# An antibody interface with a HigB family toxin

The target is a HigB family toxin from a type II toxin-antitoxin system in the FCB group of bacteria. The site spans several strands and the helices beside them, mixing hydrophobic patches with charged side chains.

Target sequence, possibly a single domain: MRVISRKPLNEFARLYPDSQPGLSAWWKIMKAKSYERPSALKRDFPSASFIGGETTVFNIGGNKYRLVANIVYTMRTVFVEGVYTHIEYDRLTRAGLLGS

Starting antibody Fv: VH: EVQLVESGGGLVQPGGSLRLSCAASGFTFGILIFHWVRQAPGKGLEWVASIIRYFGITSYADSVKGRFTISADTSKNTAYLQMNSLRAEDTAVYYCARTRRGFGSGPGGINILLYYWGQGTLVTVSS VL: DIQMTQSPSSLSASVGDRVTITCRASQSIDDELAWYQQKPGKAPKLLIYSASYLYSGVPSRFSGSRSGTDFTLTISSLQPEDFATYYCQQSDNDRATFGQGTKVEIK

Folding the sequences together gives this model.
Amino acid sequence: MRVISRKPLNEFARLYPDSQPGLSAWWKIMKAKSYERPSALKRDFPSASFIGGETTVFNIGGNKYRLVANIVYTMRTVFVEGVYTHIEYDRLTRAGLLGS
Amino acid sequence: EVQLVESGGGLVQPGGSLRLSCAASGFTFGILIFHWVRQAPGKGLEWVASIIRYFGITSYADSVKGRFTISADTSKNTAYLQMNSLRAEDTAVYYCARTRRGFGSGPGGINILLYYWGQGTLVTVSS
Amino acid sequence: DIQMTQSPSSLSASVGDRVTITCRASQSIDDELAWYQQKPGKAPKLLIYSASYLYSGVPSRFSGSRSGTDFTLTISSLQPEDFATYYCQQSDNDRATFGQGTKVEIK
């Protein structure tokens, strides 16, 4: 997949260094694979959540962190919307600020 | 449709103050991220300030730091630029801009992608 | 701050010509580059984001590419409506820098 971009992953890892191994692993898999549809993605990321539209949520570092992405399968492109702690993700979800 | 409308521009003397507003309308999802970009007459674009309101993160160009303050009111979907200690070189058209959604922005920083633009408001600083 | 060196500062071309505008970053910025078009008296419009991603509704004659720290905007066949000033823009550490602009004039 084309991943746009690694910058938010690196910035989040600076604030939360224990997220770096999980974010790096996620990055490597996404760069190496080309997914045609959500079911293909789910095989490599069984805990991924599809929350409407093209929004997909990945668990990073067990359940500590969430990577939120918009995935356009026809373009083989993953847009990183943001990386959040579990607590911030829950707050943003309750506030209706995630997805579209 | 998303629309951005700037207001509050005008003529002001050096050392004076002015407050710009950017009212956003239309259906928008995501974290509120506002930007101000200015353009002096006949010159290029200069980024001025950005805010990600939910995380309380602000950023400023060195040319305005300490003089300008960006803020946002989520209940009104509106951003503000408070401009103090104005100088002749602050004379410009001021554009409000927004990112479509979080788009790489979060607690680690602001992604400055100027997806939506207003039509601008003119600020003239002159004696 | 990262400097964006944009060239040329102006050019004249005929309708149908291939036009190339370049931006060079003073250091690595990955794909974190956008291109904007601005017509006289108008607000800028986003053309390309993430170096090569065409914004919705932008004609397919526009394209972007990257080679290291060199970024290129290409118009494959210049049209009369493409008379404008073009800006590249990067974002780093919550800050943004524009190139100085390229004015495209039709012969």

HC and LC mark the antibody's heavy and light chains, each numbered sequentially; residues without either label belong to the target. Each step mutates the reference, the best design so far. All structures and binding effects here, however plausible, are predictions and have not been measured.

## CDR-L2 and the surrounding loops

Q: Step 1 combines LC Tyr53 to Ser with LC Asp92 to Tyr. The tyrosine lies against Arg2, Met75 and Phe79, while the aspartate grazes Lys7. What happens?

A: The pair is predicted to weaken binding greatly, and no reliable pose emerges. Losing the ring's hydrophobic contact is a plausible cause, though either mutation could contribute.

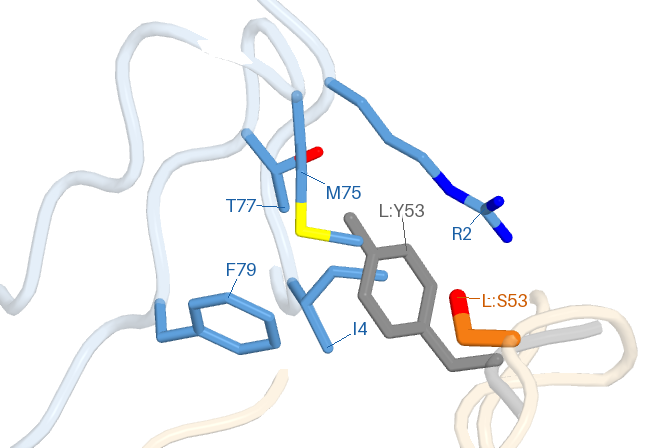
LC Tyr53 to Ser, overlaid on the earlier pose near Arg2, Met75 and Phe79, with the old side chain gray, the new one orange and target residues blue. In every panel, a dashed line is a polar contact in that particular model; a bond that most other predictions lack is treated as absent in the text.

Q: HC Gly30 skims Leu97, and LC Ser52 hydrogen-bonds to Arg2. How does step 2, HC Gly30 to Val with LC Ser52 to Tyr, fare?

A: By the model, it is less likely to bind. Its placement is uncertain, but added bulk may crowd either spot.

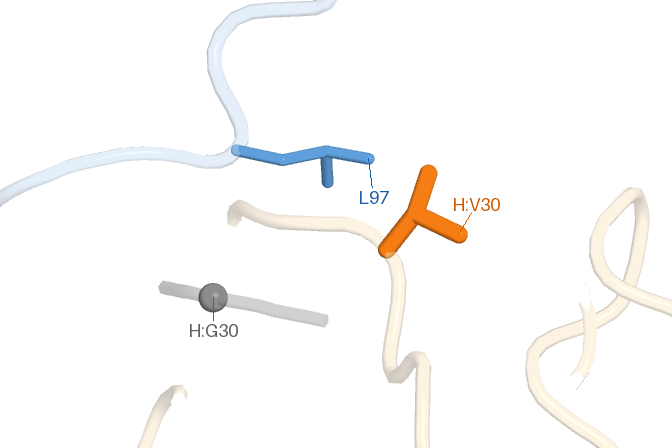
HC Gly30 to Val, overlaid on the earlier pose beside Leu97.

Q: Step 3 tries LC Glu32 to Leu and LC Tyr53 to Met. The glutamate hydrogen-bonds to Ser5 and rests against Lys7; the tyrosine meets Arg2, Met75 and Phe79. What follows?

A: This is predicted to destabilize the complex, with no dependable pose. Leucine cannot make the glutamate's hydrogen bond and methionine lacks a flat ring, so both may matter.

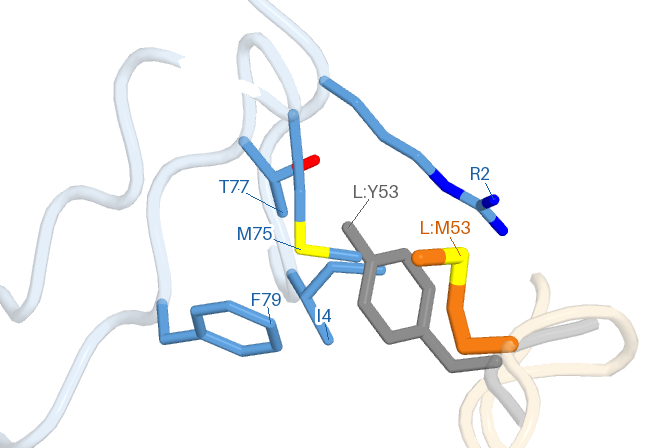
LC Tyr53 to Met, overlaid on the earlier pose near Arg2, Met75 and Phe79.

Q: HC Arg53 has no persistent target contact, and the framework residue LC Tyr49 touches Phe79. What comes of step 4, HC Arg53 to Glu with LC Tyr49 to Phe?

A: The pair is predicted to strengthen binding and becomes the reference. LC Phe49 still meets Phe79, and HC Glu53 makes no lasting contact. Elsewhere, HC Tyr54 now touches and hydrogen-bonds to Glu88, and the HC Gly108 backbone bonds to Arg14. The benefit may be indirect and cannot be assigned to either mutation.

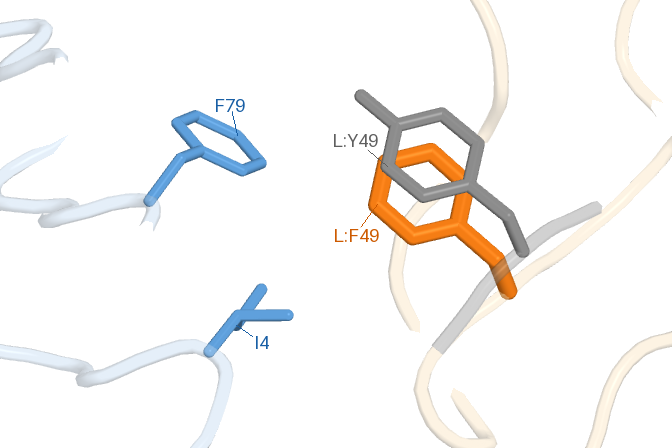
LC Tyr49 to Phe beside Ile4 and Phe79.

Q: Step 5 makes only LC Ser52 to Asp, at the serine that hydrogen-bonds to Arg2. What is the effect?

A: It is predicted to stabilize the complex and is carried forward. The aspartate forms a salt bridge with Arg2, and this charge pairing probably explains the gain. HC Pro107 also reaches Leu15, while LC Tyr53 leaves Arg2 and the HC Gly108 bond to Arg14 disappears.

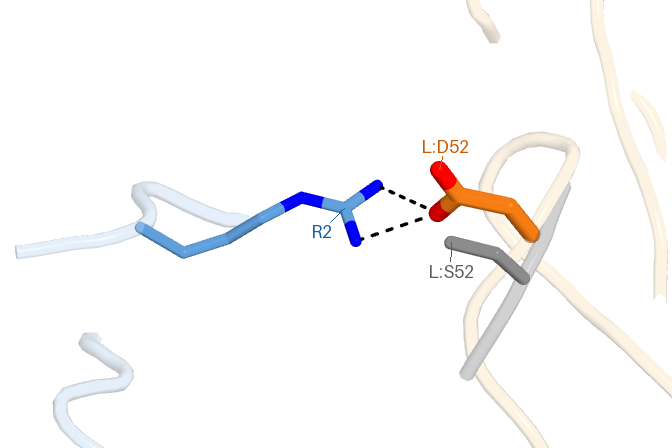
LC Ser52 to Asp beside Arg2.

## CDR-H1 and CDR-H2 near Leu92

Q: HC Ile31 nestles against Tyr84 and Leu92. What does step 6, HC Ile31 to Asn, do?

A: It is predicted to weaken binding. Asparagine holds no steady contact, and HC Tyr54 loses Glu88. A polar amide seems a poor match for this hydrophobic surface.

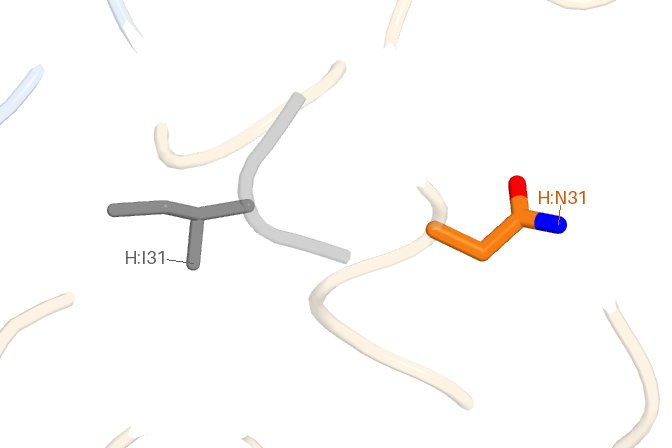
HC Ile31 to Asn, with the old binder overlaid on the new pose and no target residue near enough to draw.

Q: HC Tyr54 hydrogen-bonds to Glu88 and lies against it, Leu92 and Leu97. How about step 7, HC Tyr54 to Glu?

A: Predicted binding is about the same, and the reference stays. Glutamate still touches both leucines, while HC Pro107 trades Leu15 for Glu88. The tyrosine's ring and hydrogen bond therefore appear dispensable.

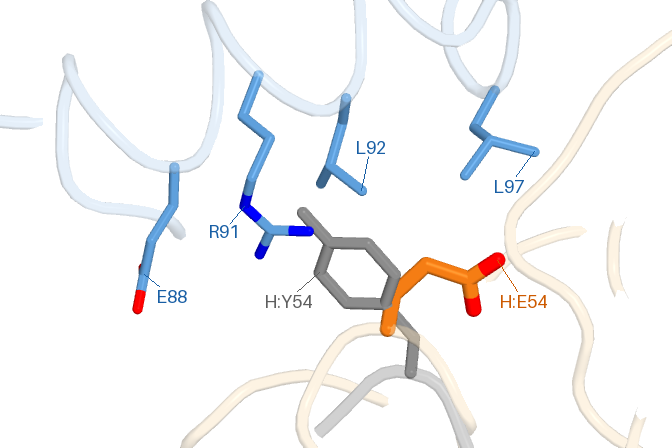
HC Tyr54 to Glu among Glu88, Arg91, Leu92 and Leu97.

## CDR-H3 and the neighbouring LC loops

Q: Step 8 pairs HC Phe103 to Ile with LC Ser50 to Arg. The phenylalanine contacts Phe79; the serine touches Ile4 and makes a backbone hydrogen bond to Arg2. What results?

A: The model finds this variant far less likely to bind and cannot place it confidently. It may suffer from losing an aromatic contact, from bringing positive charge near Arg2, or both.

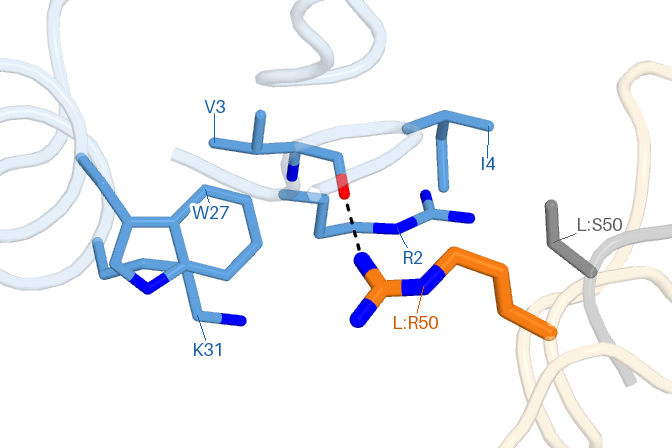
LC Ser50 to Arg near Arg2, Ile4, Trp27 and Lys31.

Q: HC Gly102 brushes Val80 and Glu81, and LC Asp52 forms the Arg2 salt bridge. How does step 9, HC Gly102 to Leu with LC Asp52 to Glu, turn out?

A: It is predicted to destabilize the complex severely, leaving no trustworthy pose. Glutamate preserves the charge, so crowding by leucine is a reasonable suspect, although the longer acid could also fit poorly.

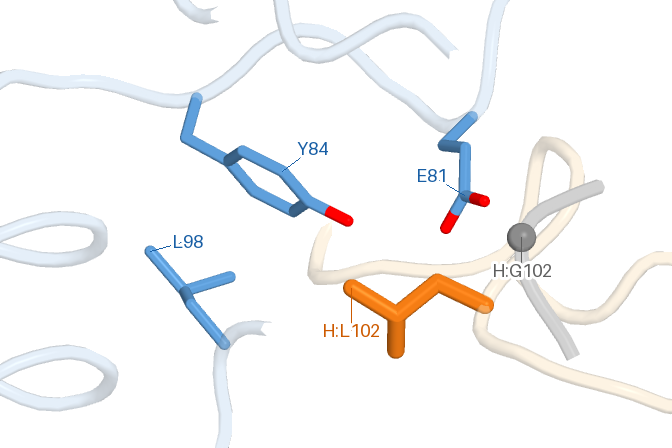
HC Gly102 to Leu near Glu81, Tyr84 and Leu98.

Q: Step 10 makes HC Ile110 to Met and LC Glu32 to Ala. The isoleucine grazes Lys7, and the glutamate engages Ser5 and Lys7. What changes?

A: Binding is predicted to weaken. Neither new residue keeps a steady contact, though HC Asn111 reaches Lys7 and LC Tyr53 gains Arg2 and Met75. These additions may not repay the lost glutamate interactions.

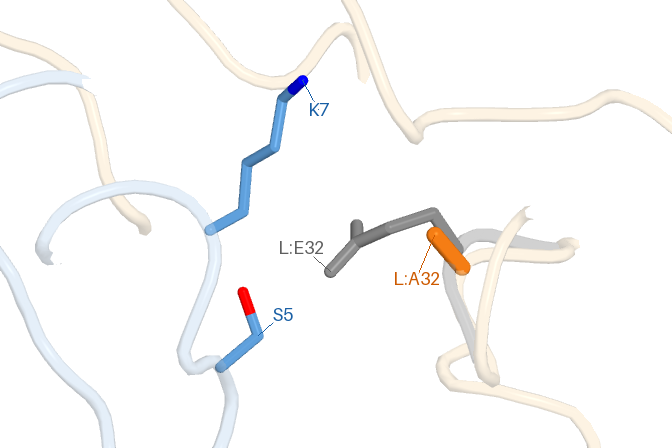
LC Glu32 to Ala beside Ser5 and Lys7.

Q: HC Gly106 lightly touches Tyr84, and LC Ser91 has a backbone hydrogen bond to Lys7. What about step 11, HC Gly106 to Lys with LC Ser91 to Trp?

A: By the model, binding is far less likely, and the pose is unresolved. Both replacements are much larger and may not fit; the lysine also brings positive charge toward Lys7.

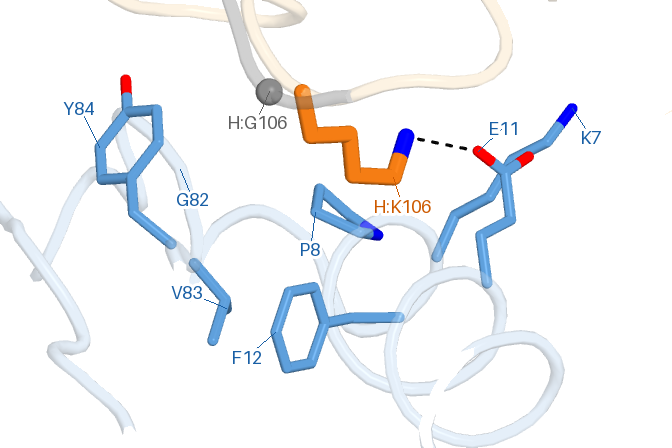
HC Gly106 to Lys near Lys7, Glu11, Phe12 and Tyr84.

Q: Step 12 tries HC Gly108 to Arg and LC Tyr53 to Phe. The glycine skims Glu11, Arg14 and Leu15; the tyrosine covers Ile4, Thr77 and Phe79. How does it compare?

A: The pair is predicted to destabilize the complex. Yet the arginine touches Phe12 and Leu15, bonds to the Val83 backbone and forms a salt bridge with Glu88, while the phenylalanine adds Arg2 and Met75. HC Tyr54 and HC Phe55 lose Glu88, but the contacts do not clearly explain the decline.

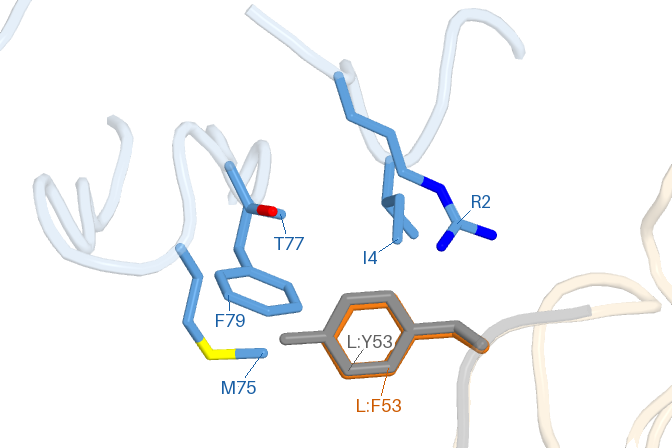
LC Tyr53 to Phe among Arg2, Ile4, Met75, Thr77 and Phe79.

Q: HC Ile112 has no lasting target contact, while LC Ser91 bonds to Lys7 through its backbone. What does step 13, HC Ile112 to Thr with LC Ser91 to Thr, bring?

A: This variant is more likely to bind, by the model, and becomes the reference. LC Thr91 keeps the bond, and HC Thr112 still has no steady partner. HC Ile110 gains a backbone hydrogen bond to Lys7, and LC Tyr53 reaches Met75. Either mutation might help settle the loops around Lys7.

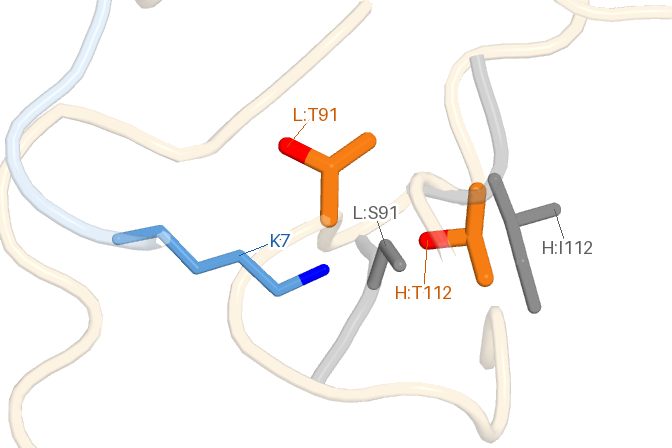
LC Ser91 to Thr and HC Ile112 to Thr, shown with Lys7.

## Around Leu92, Lys7 and Glu81

Q: Step 14 combines HC Ile31 to Asn with LC Asp92 to Tyr. The isoleucine touches Leu92, and the aspartate brushes Lys7. What happens?

A: Binding is predicted to weaken sharply. The asparagine loses Leu92, and the tyrosine only grazes Lys7 and Glu11. HC Leu32 gains Leu97, but HC Tyr54 loses Glu88 and HC Pro107 loses Leu15. Step 6 implicates the asparagine; removing an acid near Lys7 may add to the cost.

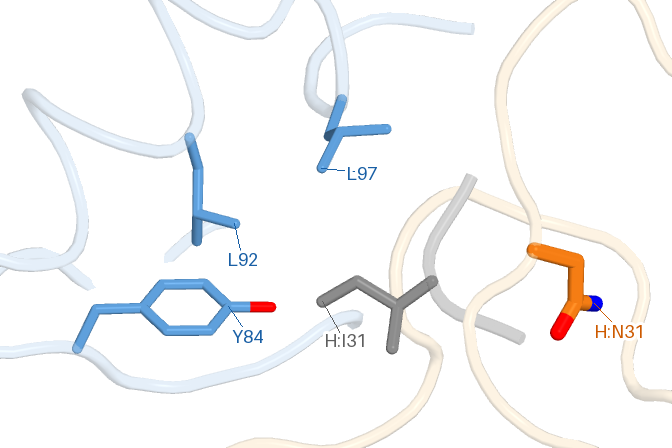
HC Ile31 to Asn near Tyr84, Leu92 and Leu97.

Q: Step 15 joins HC Ile31 to Asn, at the Leu92 contact, with HC Thr99 to Asn, where the threonine has no steady partner. What follows?

A: The complex is predicted to be less stable. Neither asparagine holds a contact, HC Tyr54 shifts its hydrogen bond from Glu88 to Arg91, and HC Ser105 loses its backbone pairing with Glu81. The missing isoleucine is again a likely contributor.

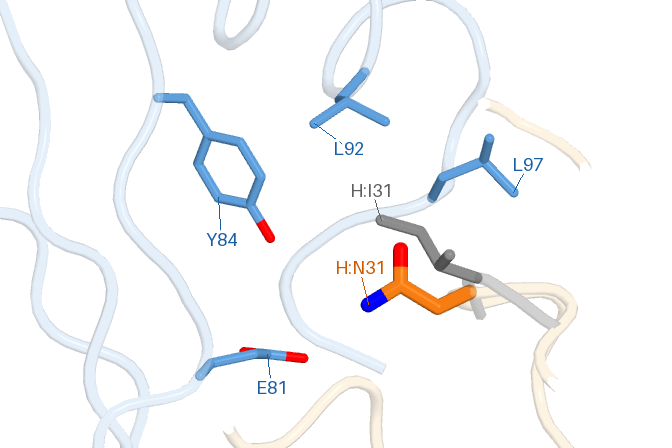
HC Ile31 to Asn near Glu81, Tyr84, Leu92 and Leu97.

Q: HC Thr112 makes no persistent contact, while LC Glu32 engages Ser5 and Lys7. How does step 16, HC Thr112 to Ile with LC Glu32 to Asp, fare?

A: It is predicted to destabilize the complex greatly. Aspartate only skims Ser5 and Lys7, and HC Ile110 and LC Thr91 lose their bonds to Lys7. HC Pro107 leaves Leu15, though HC Phe103 gains Ile4. The acid may be too short, but restoring the isoleucine could also matter.

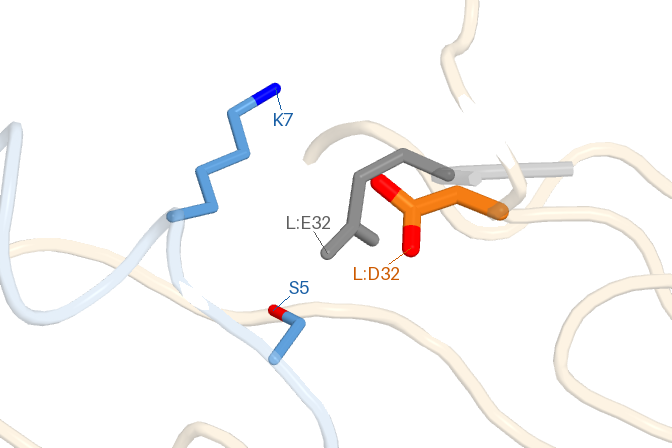
LC Glu32 to Asp beside Ser5 and Lys7.

Q: Step 17 makes HC Gly102 to Tyr and HC Gly108 to Leu. The first glycine brushes Asn70, Phe79, Val80 and Glu81; the second, Glu11, Arg14 and Leu15. What results?

A: The model rates binding as far less likely and finds no convincing pose. CDR-H3 may need glycine's small size or backbone freedom at one or both positions.

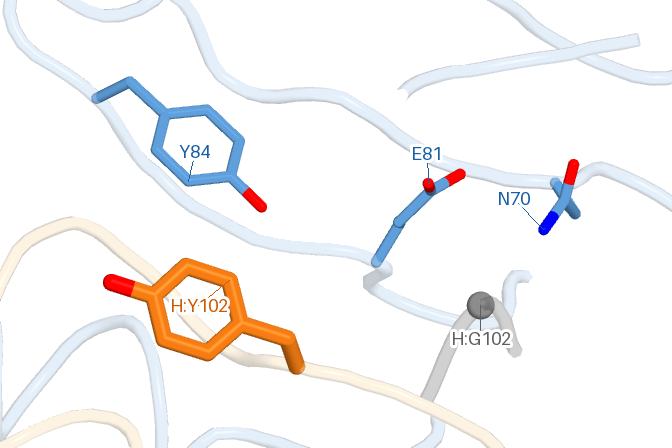
HC Gly102 to Tyr, overlaid on the earlier pose near Asn70, Glu81 and Tyr84.

## The whole interface

The best design comes from step 13 and carries HC Arg53 to Glu, HC Ile112 to Thr, LC Tyr49 to Phe, LC Ser52 to Asp and LC Ser91 to Thr. It is predicted to bind far better than the start, with moderate confidence in the modelled interface.

Final sequence: VH: EVQLVESGGGLVQPGGSLRLSCAASGFTFGILIFHWVRQAPGKGLEWVASIIEYFGITSYADSVKGRFTISADTSKNTAYLQMNSLRAEDTAVYYCARTRRGFGSGPGGINTLLYYWGQGTLVTVSS VL: DIQMTQSPSSLSASVGDRVTITCRASQSIDDELAWYQQKPGKAPKLLIFSADYLYSGVPSRFSGSRSGTDFTLTISSLQPEDFATYYCQQTDNDRATFGQGTKVEIK

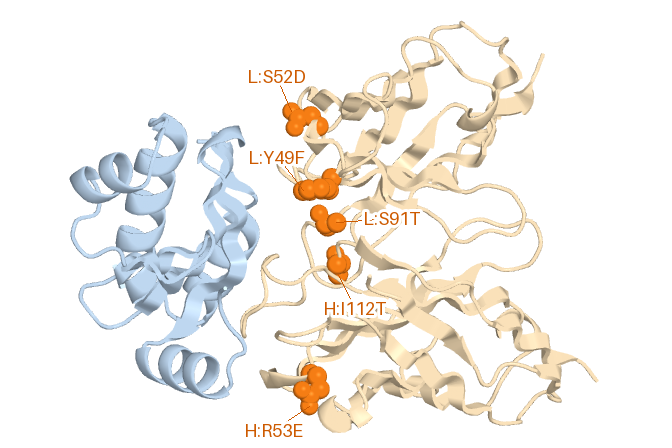
The final complex, with the target pale blue, the binder pale orange and side chains that differ from the start as orange spheres.

The predictions favor aspartate at LC 52, facing Arg2, and a hydrophobic side chain at HC 31, against Leu92. Single mutations support both preferences, and also suggest that HC 54 can do without tyrosine.

Paired mutations give more tentative guidance. They favor aromatic rings at HC 103, LC 49 and LC 53 around Phe79, a full-length glutamate at LC 32 for Ser5 and Lys7, and small polar residues at LC 50 and LC 91. CDR-H3 pairs its backbone with Val80 and Glu81 through HC Gly104 and HC Ser105, and sets HC Pro107 against Phe12 and Leu15.

The predictions argue against enlarging the glycines at HC 102, 106 and 108, placing positive charge beside Arg2, or putting asparagine at HC 31.